The target is a bacterial DUF4411 family protein, or possibly one domain of it: MDFRTPPASAIFPSLREVSAWASGQSYEPAAVSAFLQVADYYLVAQARARGDAVVTHEVPSQSARRIKIPDACIGLGIKCMTPYEMLRRERARFVLAAG

The starting binder is a nanobody, numbered sequentially along its chain: EVQLVESGGGLVQAGDSLRLSCTASGRTSGIKLMAWFRQAPGKEREFVSVIIPAYGPADYADSVRGRFSISADSAKNTVYLQMNSLKPEDTAVYYCAVGLSLFLFDARSPSEYAHWGQGTQVTVSS

The predicted pose of the binder on its target:
């Protein structure tokens, strides 16, 4: 299912909507401030504006002291998956190196 | 503190192009947004364009969309405004502005911007 990518200017309303979401939750003010200062905030806003899924190694935090990417994705209705989930869905043709 | 220096203004004829530049100096590491506003005599300062230099996205006022293009050179802390197909109604003092946060109430509002340049005059004769 393909959706049209929104214009680049759609990022600005999306930045506002993500920050409003973060400020409207029960997170500690320091957690909100930290989230708004980092690249994660922009990544979530961009994914929202484009209708993209977010790929991240993070797991939901369960803490009012930290906003992680999957926390924001869940709250904003953005699809979020790990790199392993992404590879399984695309039937990766390459063998992953053993760690 | 941040200091902003605009250049590139001048007198041109309708249909001409001009390129404005604005270089930021001082404590520039906190700059998240760079924008252009303009003010014609007797009017309020109006939004022209904004860019997020770290990531590239830009927005434009409807009156300049398709004619003006904003770009940034993060290595030089410089923002540019390429103004094509200039019209007499584009005559104004053009101001560079920087914002310190991506948390915006309204990216087109002057109140979102922390530092301003002194302005450069653009005059477009018919």
């Amino acid at each position: 299912m393909d959706f049209r990518t929104p214009p680049a200017s759609a990022i600005f309303p999306s930045l506002r909507e993500v920050s409003a979401w973060a400020s409207g939750q029960s997170y500690e003010p320091a957690a909100v401030s930290a989230f708004l200062q980092v690249a994660d905030y922009y990544l979530v806003a961009q994914a929202r504006a484009r209708g993209d899924a977010v790929v991240t190694h993070e797991v939901p935090s369960q803490s009012a002291r930290r906003i992680k990417i999957p926390d924001a994705c869940i709250g904003l209705g953005i699809k979020c998956m790990t790199p392993y989930e992404m590879l399984r869905r695309e039937r990766a043709r390459f063998v992953l190196a053993a760690g | 503190e941040v200091q902003l220096v605009e250049s590139g203004g001048g007198l041109v004829q309708a249909g001409d192009s001009l390129r404005l530049s604005c270089t930021a100096s001082g404590r520039t590491s906190g700059i998240k947004l760079m924008a252009w506003f303009r003010q014609a005599p007797g009017k309020e300062r109006e939004f022209v364009s904004v860019i997020i230099p770290a990531y590239g996205p830009a927005d434009y006022a409807d009156s300049v969309r398709g004619r003006f293009s904003i770009s940034a050179d993060s290595a030089k802390n410089t923002v540019y405004l390429q103004m094509n197909s200039l019209k007499p109604e584009d005559t104004a003092v053009y101001y560079c502005a920087v914002g310190l946060s991506l948390f915006l109430f309204d990216a087109r509002s002057p109140s979102e911007y922390a530092h301003w340049g002194q302005g450069t005059q653009v005059t477009v004769s018919s």

All structures and effects on binding described here are computed estimates that have not been tested experimentally.

The thing to know about Y55->G is that it is predicted to weaken the interaction with the target. In the parent, this CDR2 tyrosine rests against target Y42. Glycine removes the ring and adds backbone flexibility, and the mutant cannot be placed reliably on the target. The parent is retained.

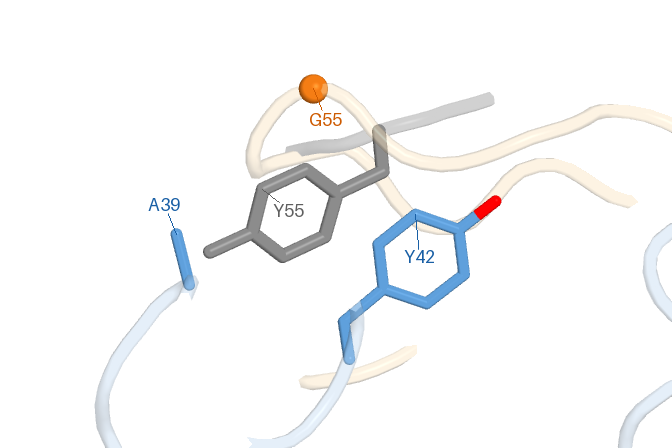
Y55->G beside target A39 and Y42, with the old side chain in gray, the new one in orange and target residues in blue. In every panel, a dashed line is a polar contact in that particular model; the discussion ignores those that don't recur across predictions.

Should the binder carry D59->G, its affinity is expected to fall. The CDR2 aspartate lies against target S9 and F12, and glycine has no side chain to cover that surface. This may account for the loss, although the mutant's binding mode is uncertain. D59 stays.

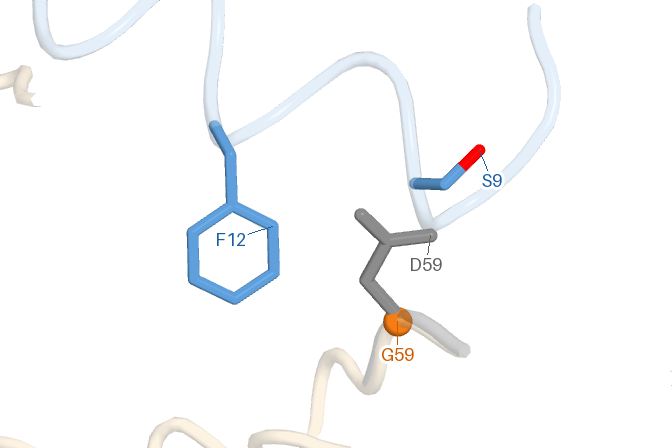
D59->G, overlaid on the parent's pose, with target S9 and F12.

The sequence containing Y55->P is modeled as binding more loosely, and is set aside. No dependable pose emerges. Proline stiffens the backbone where glycine relaxes it, so their shared lack of an aromatic ring to meet target Y42 is the simpler explanation.

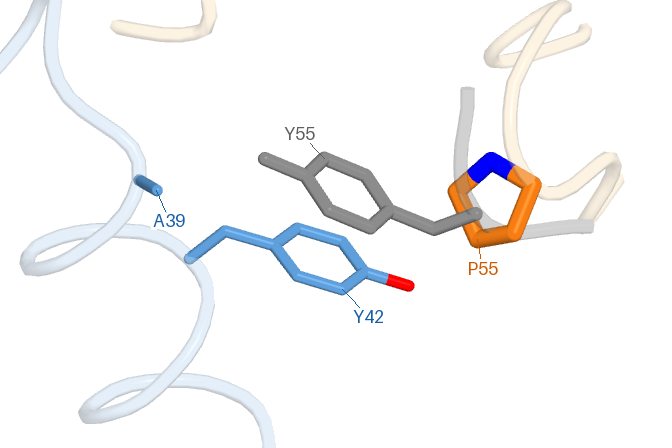
Y55->P with target A39 and Y42.

Engineered into the parent, L33->I roughly preserves predicted binding. The CDR1 leucine only grazes target F12, whereas isoleucine packs against it. Elsewhere, binder P57 gains contact with target A8, while binder D59 loses contact with F12. These shifts may offset one another, and the mutation is not adopted.

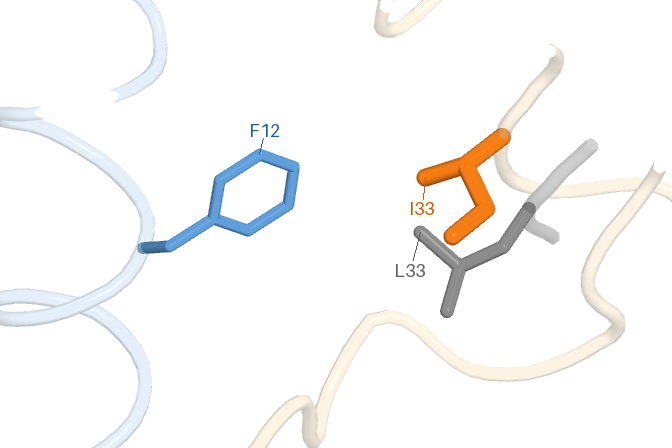
L33->I with target F12.

The notable thing about Y55->K is that it weakens the computed interaction. Lysine is long enough to reach target Y42 in principle, but a flexible, charged chain is probably a poor substitute for a flat ring. Its placement remains unresolved, and the parent stands.

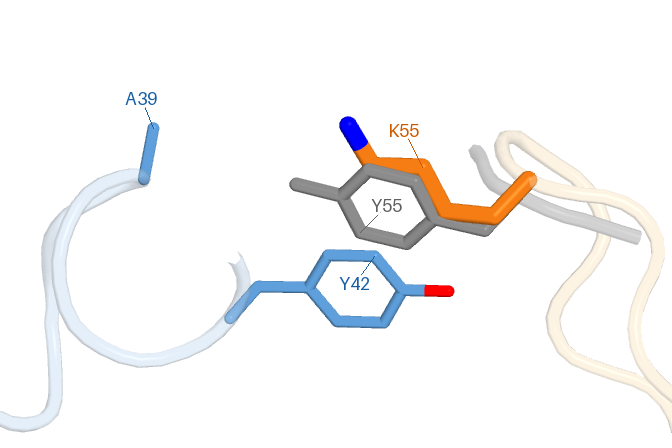
Y55->K with target A39 and Y42.

Should the binder carry Y55->I, its predicted affinity drops, so tyrosine is again kept. Isoleucine offers a nonpolar surface for target Y42, yet yields no trustworthy complex. Hydrophobicity alone therefore seems insufficient at this position.

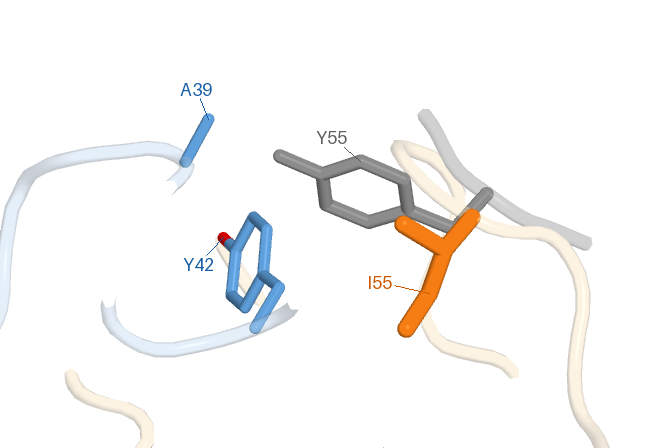
Y55->I with target A39 and Y42.

The sequence containing D59->V is expected to bind less tightly and is dropped. Valine might seem suited to target F12, but it replaces the aspartate's polar group near target S9 and leaves the pose in doubt. Together with the glycine mutant, this suggests that aspartate's shape or polarity matters in this parent.

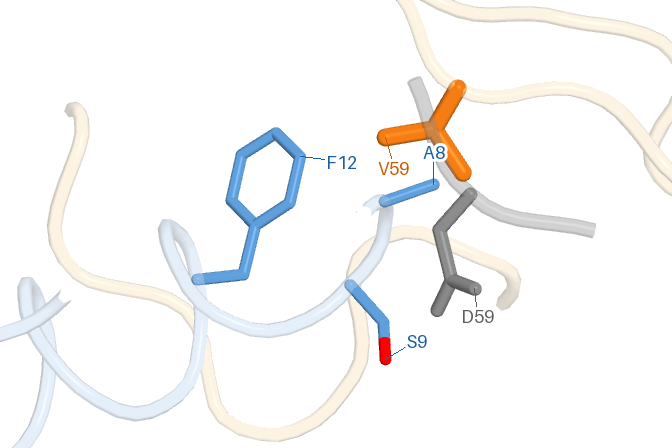
D59->V with target A8, S9 and F12.

Introduced into the parent, L104->N leaves predicted binding about the same. The CDR3 leucine packs against target F12, a role for which polar asparagine would seem less suited. The mutant has no reliable pose, so contacts cannot explain the apparent tolerance. Leucine is retained.

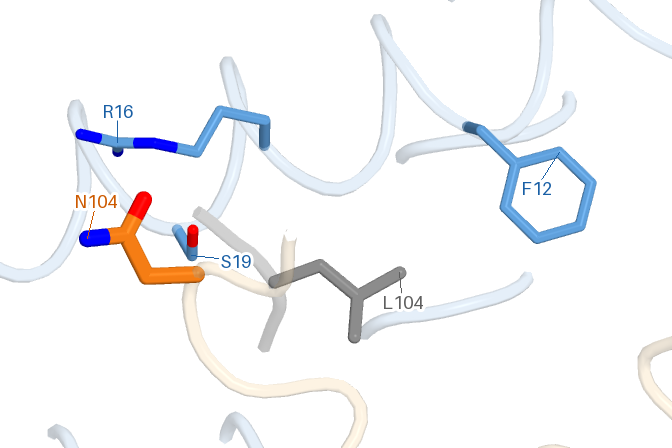
L104->N, overlaid on the parent's pose, with target F12, R16 and S19.

The thing to know about F103->A is that it is predicted to strengthen the interaction greatly. The CDR3 phenylalanine contacts target S19 and L36. Alanine gives up S19, keeps L36 and meets target Y41, while neighboring binder L102 now packs against target L15. The bulky ring may have kept the loop from settling against these helical residues. This mutant becomes the parent.

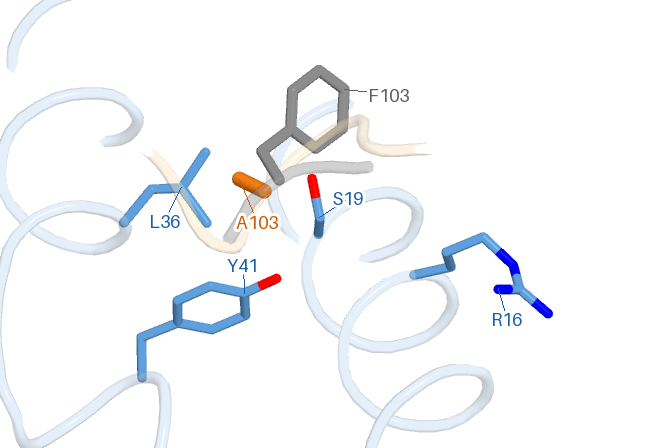
F103->A with target R16, S19, L36 and Y41.

Should the new parent carry Y55->F, its modeled affinity falls. Phenylalanine keeps the contact with target Y42 and adds target A39, and the backbone of binder F105 gains a hydrogen bond to target R16. These contacts do not explain the decline. Every replacement tried here lacks tyrosine's hydroxyl, which may contribute alongside the ring. Y55 remains.

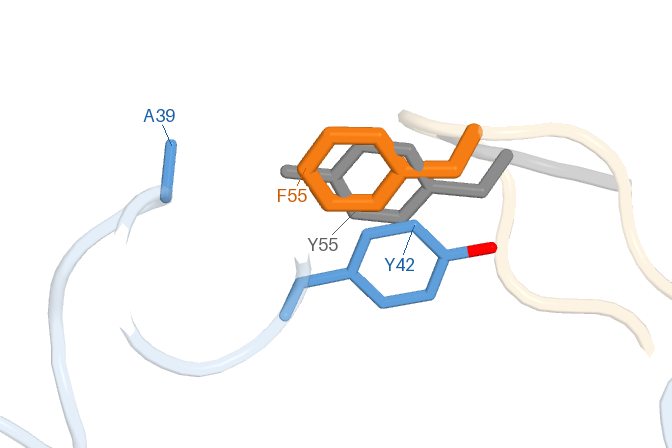
Y55->F with target A39 and Y42.

The sequence containing P57->W is predicted to bind far more loosely and is discarded. The compact CDR2 proline sits against target I11. Tryptophan may crowd this site while also removing a constraint on the loop's shape, though no credible pose is available to distinguish these effects.

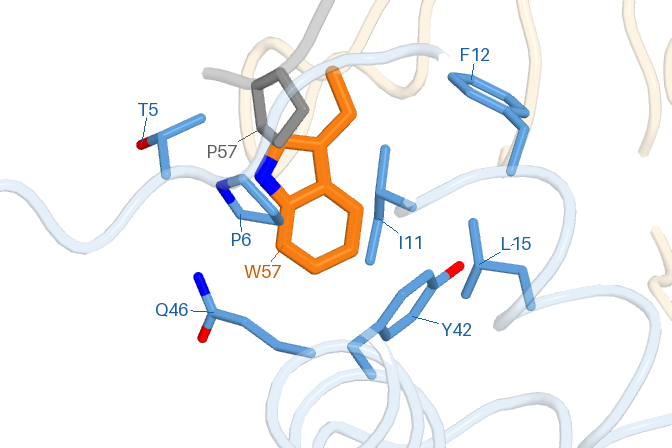
P57->W with target T5, P6, I11, F12, L15, Y42 and Q46.

Engineered into the parent, A107->Y tightens predicted binding. Both residues at this CDR3 position contact target F12, but tyrosine presents a broad aromatic surface where alanine offers only a methyl group. Fuller packing against the target's ring is a plausible source of the gain. The mutation is carried forward alongside F103->A.

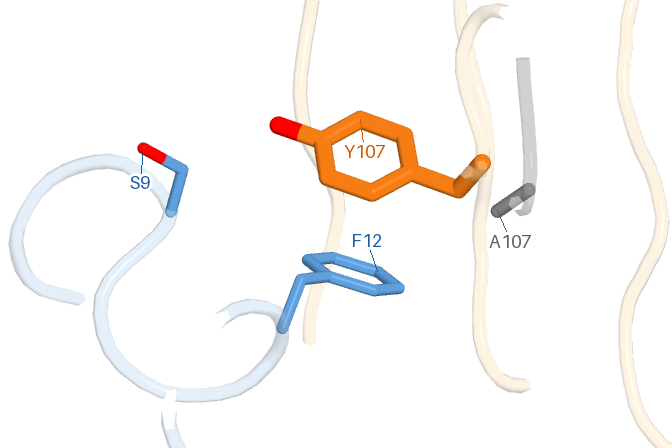
A107->Y with target S9 and F12.

What matters about I52->N is that it sharply weakens the computed interaction. The CDR2 isoleucine is another partner of target F12. A polar amide is likely to be costly against that nonpolar ring, and the mutant cannot be positioned with confidence. Isoleucine is kept.

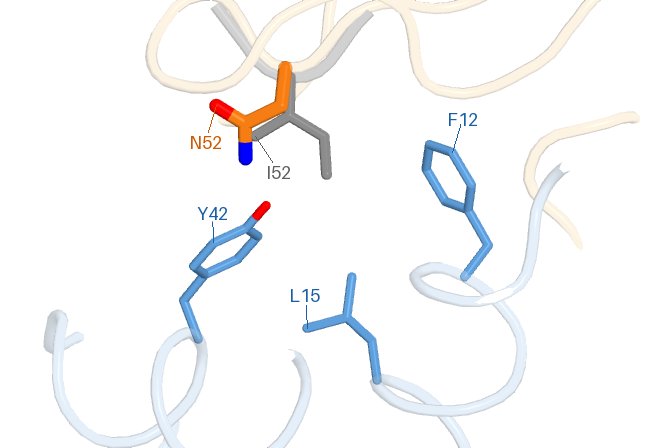
I52->N, overlaid on the parent's pose, with target F12, L15 and Y42.

Should the binder carry K32->R, its affinity is expected to hold roughly steady. The CDR1 lysine only brushes target Q37, whereas arginine forms a hydrogen bond with it. The bond brings no clear benefit, perhaps because water competes for these polar groups. The parent is unchanged.

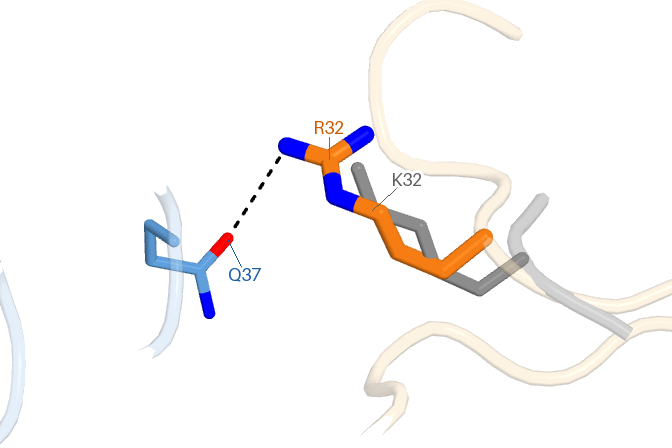
K32->R with target Q37.

The sequence containing F105->E is modeled as binding more tightly. This CDR3 position hydrogen-bonds to target R16 through its backbone both before and after the mutation, so the contacts alone do not account for the gain. A negative charge near the arginine may be favorable, although no salt bridge is evident. This mutant becomes the parent.

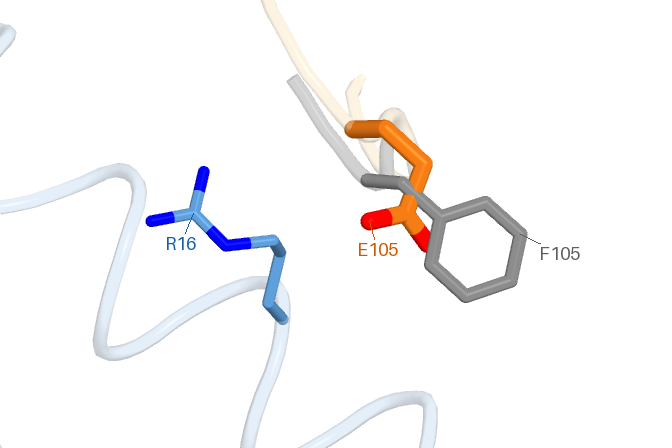
F105->E with target R16.

Built into the parent, A58->I greatly loosens predicted binding. The CDR2 alanine makes a backbone-to-backbone hydrogen bond with target A8, which requires the chains to approach closely. A larger, branched side chain may obstruct that approach, but the mutant's pose is too uncertain to confirm this. Alanine stays.

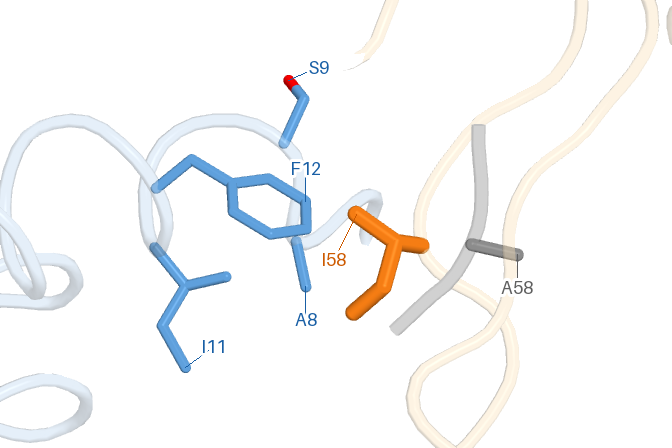
A58->I with target A8, S9, I11 and F12.

The best design overall carries F103->A/F105->E/A107->Y. It is predicted to bind far better than the starting nanobody, and its interface is modeled with moderate confidence.

Its sequence is: EVQLVESGGGLVQAGDSLRLSCTASGRTSGIKLMAWFRQAPGKEREFVSVIIPAYGPADYADSVRGRFSISADSAKNTVYLQMNSLKPEDTAVYYCAVGLSLALEDYRSPSEYAHWGQGTQVTVSS

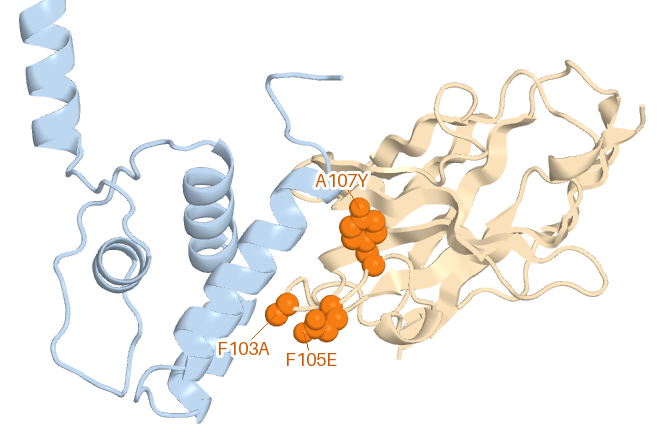
The final complex, with the target in pale blue, the binder in pale orange and side chains that differ from the start as orange spheres.

The predictions favor a binder that surrounds target F12 with nonpolar and aromatic side chains, here L33, I52, L102, L104 and Y107. Within this group, a polar replacement is strongly disfavored at 52, while the apparent tolerance at 104 is uncertain. In CDR3, the models prefer a small residue at 103 against target L36 and Y41, tyrosine at 107 against target A8 and F12, and glutamate at 105, whose backbone bonds to target R16.

In CDR2, the predictions favor tyrosine at 55 against target Y42, proline at 57 against target T5, P6 and I11, and alanine at 58 for the backbone bond to target A8. Aspartate at 59 is preferred to glycine or valine, though this was examined only in the starting design. Conservative changes at CDR1 positions 32 and 33 make little computed difference, even when they add a contact. The changes the models most clearly advise against are added bulk at 57 or 58, a large ring at 103, a polar side chain at 52 and loss of the tyrosine at 55.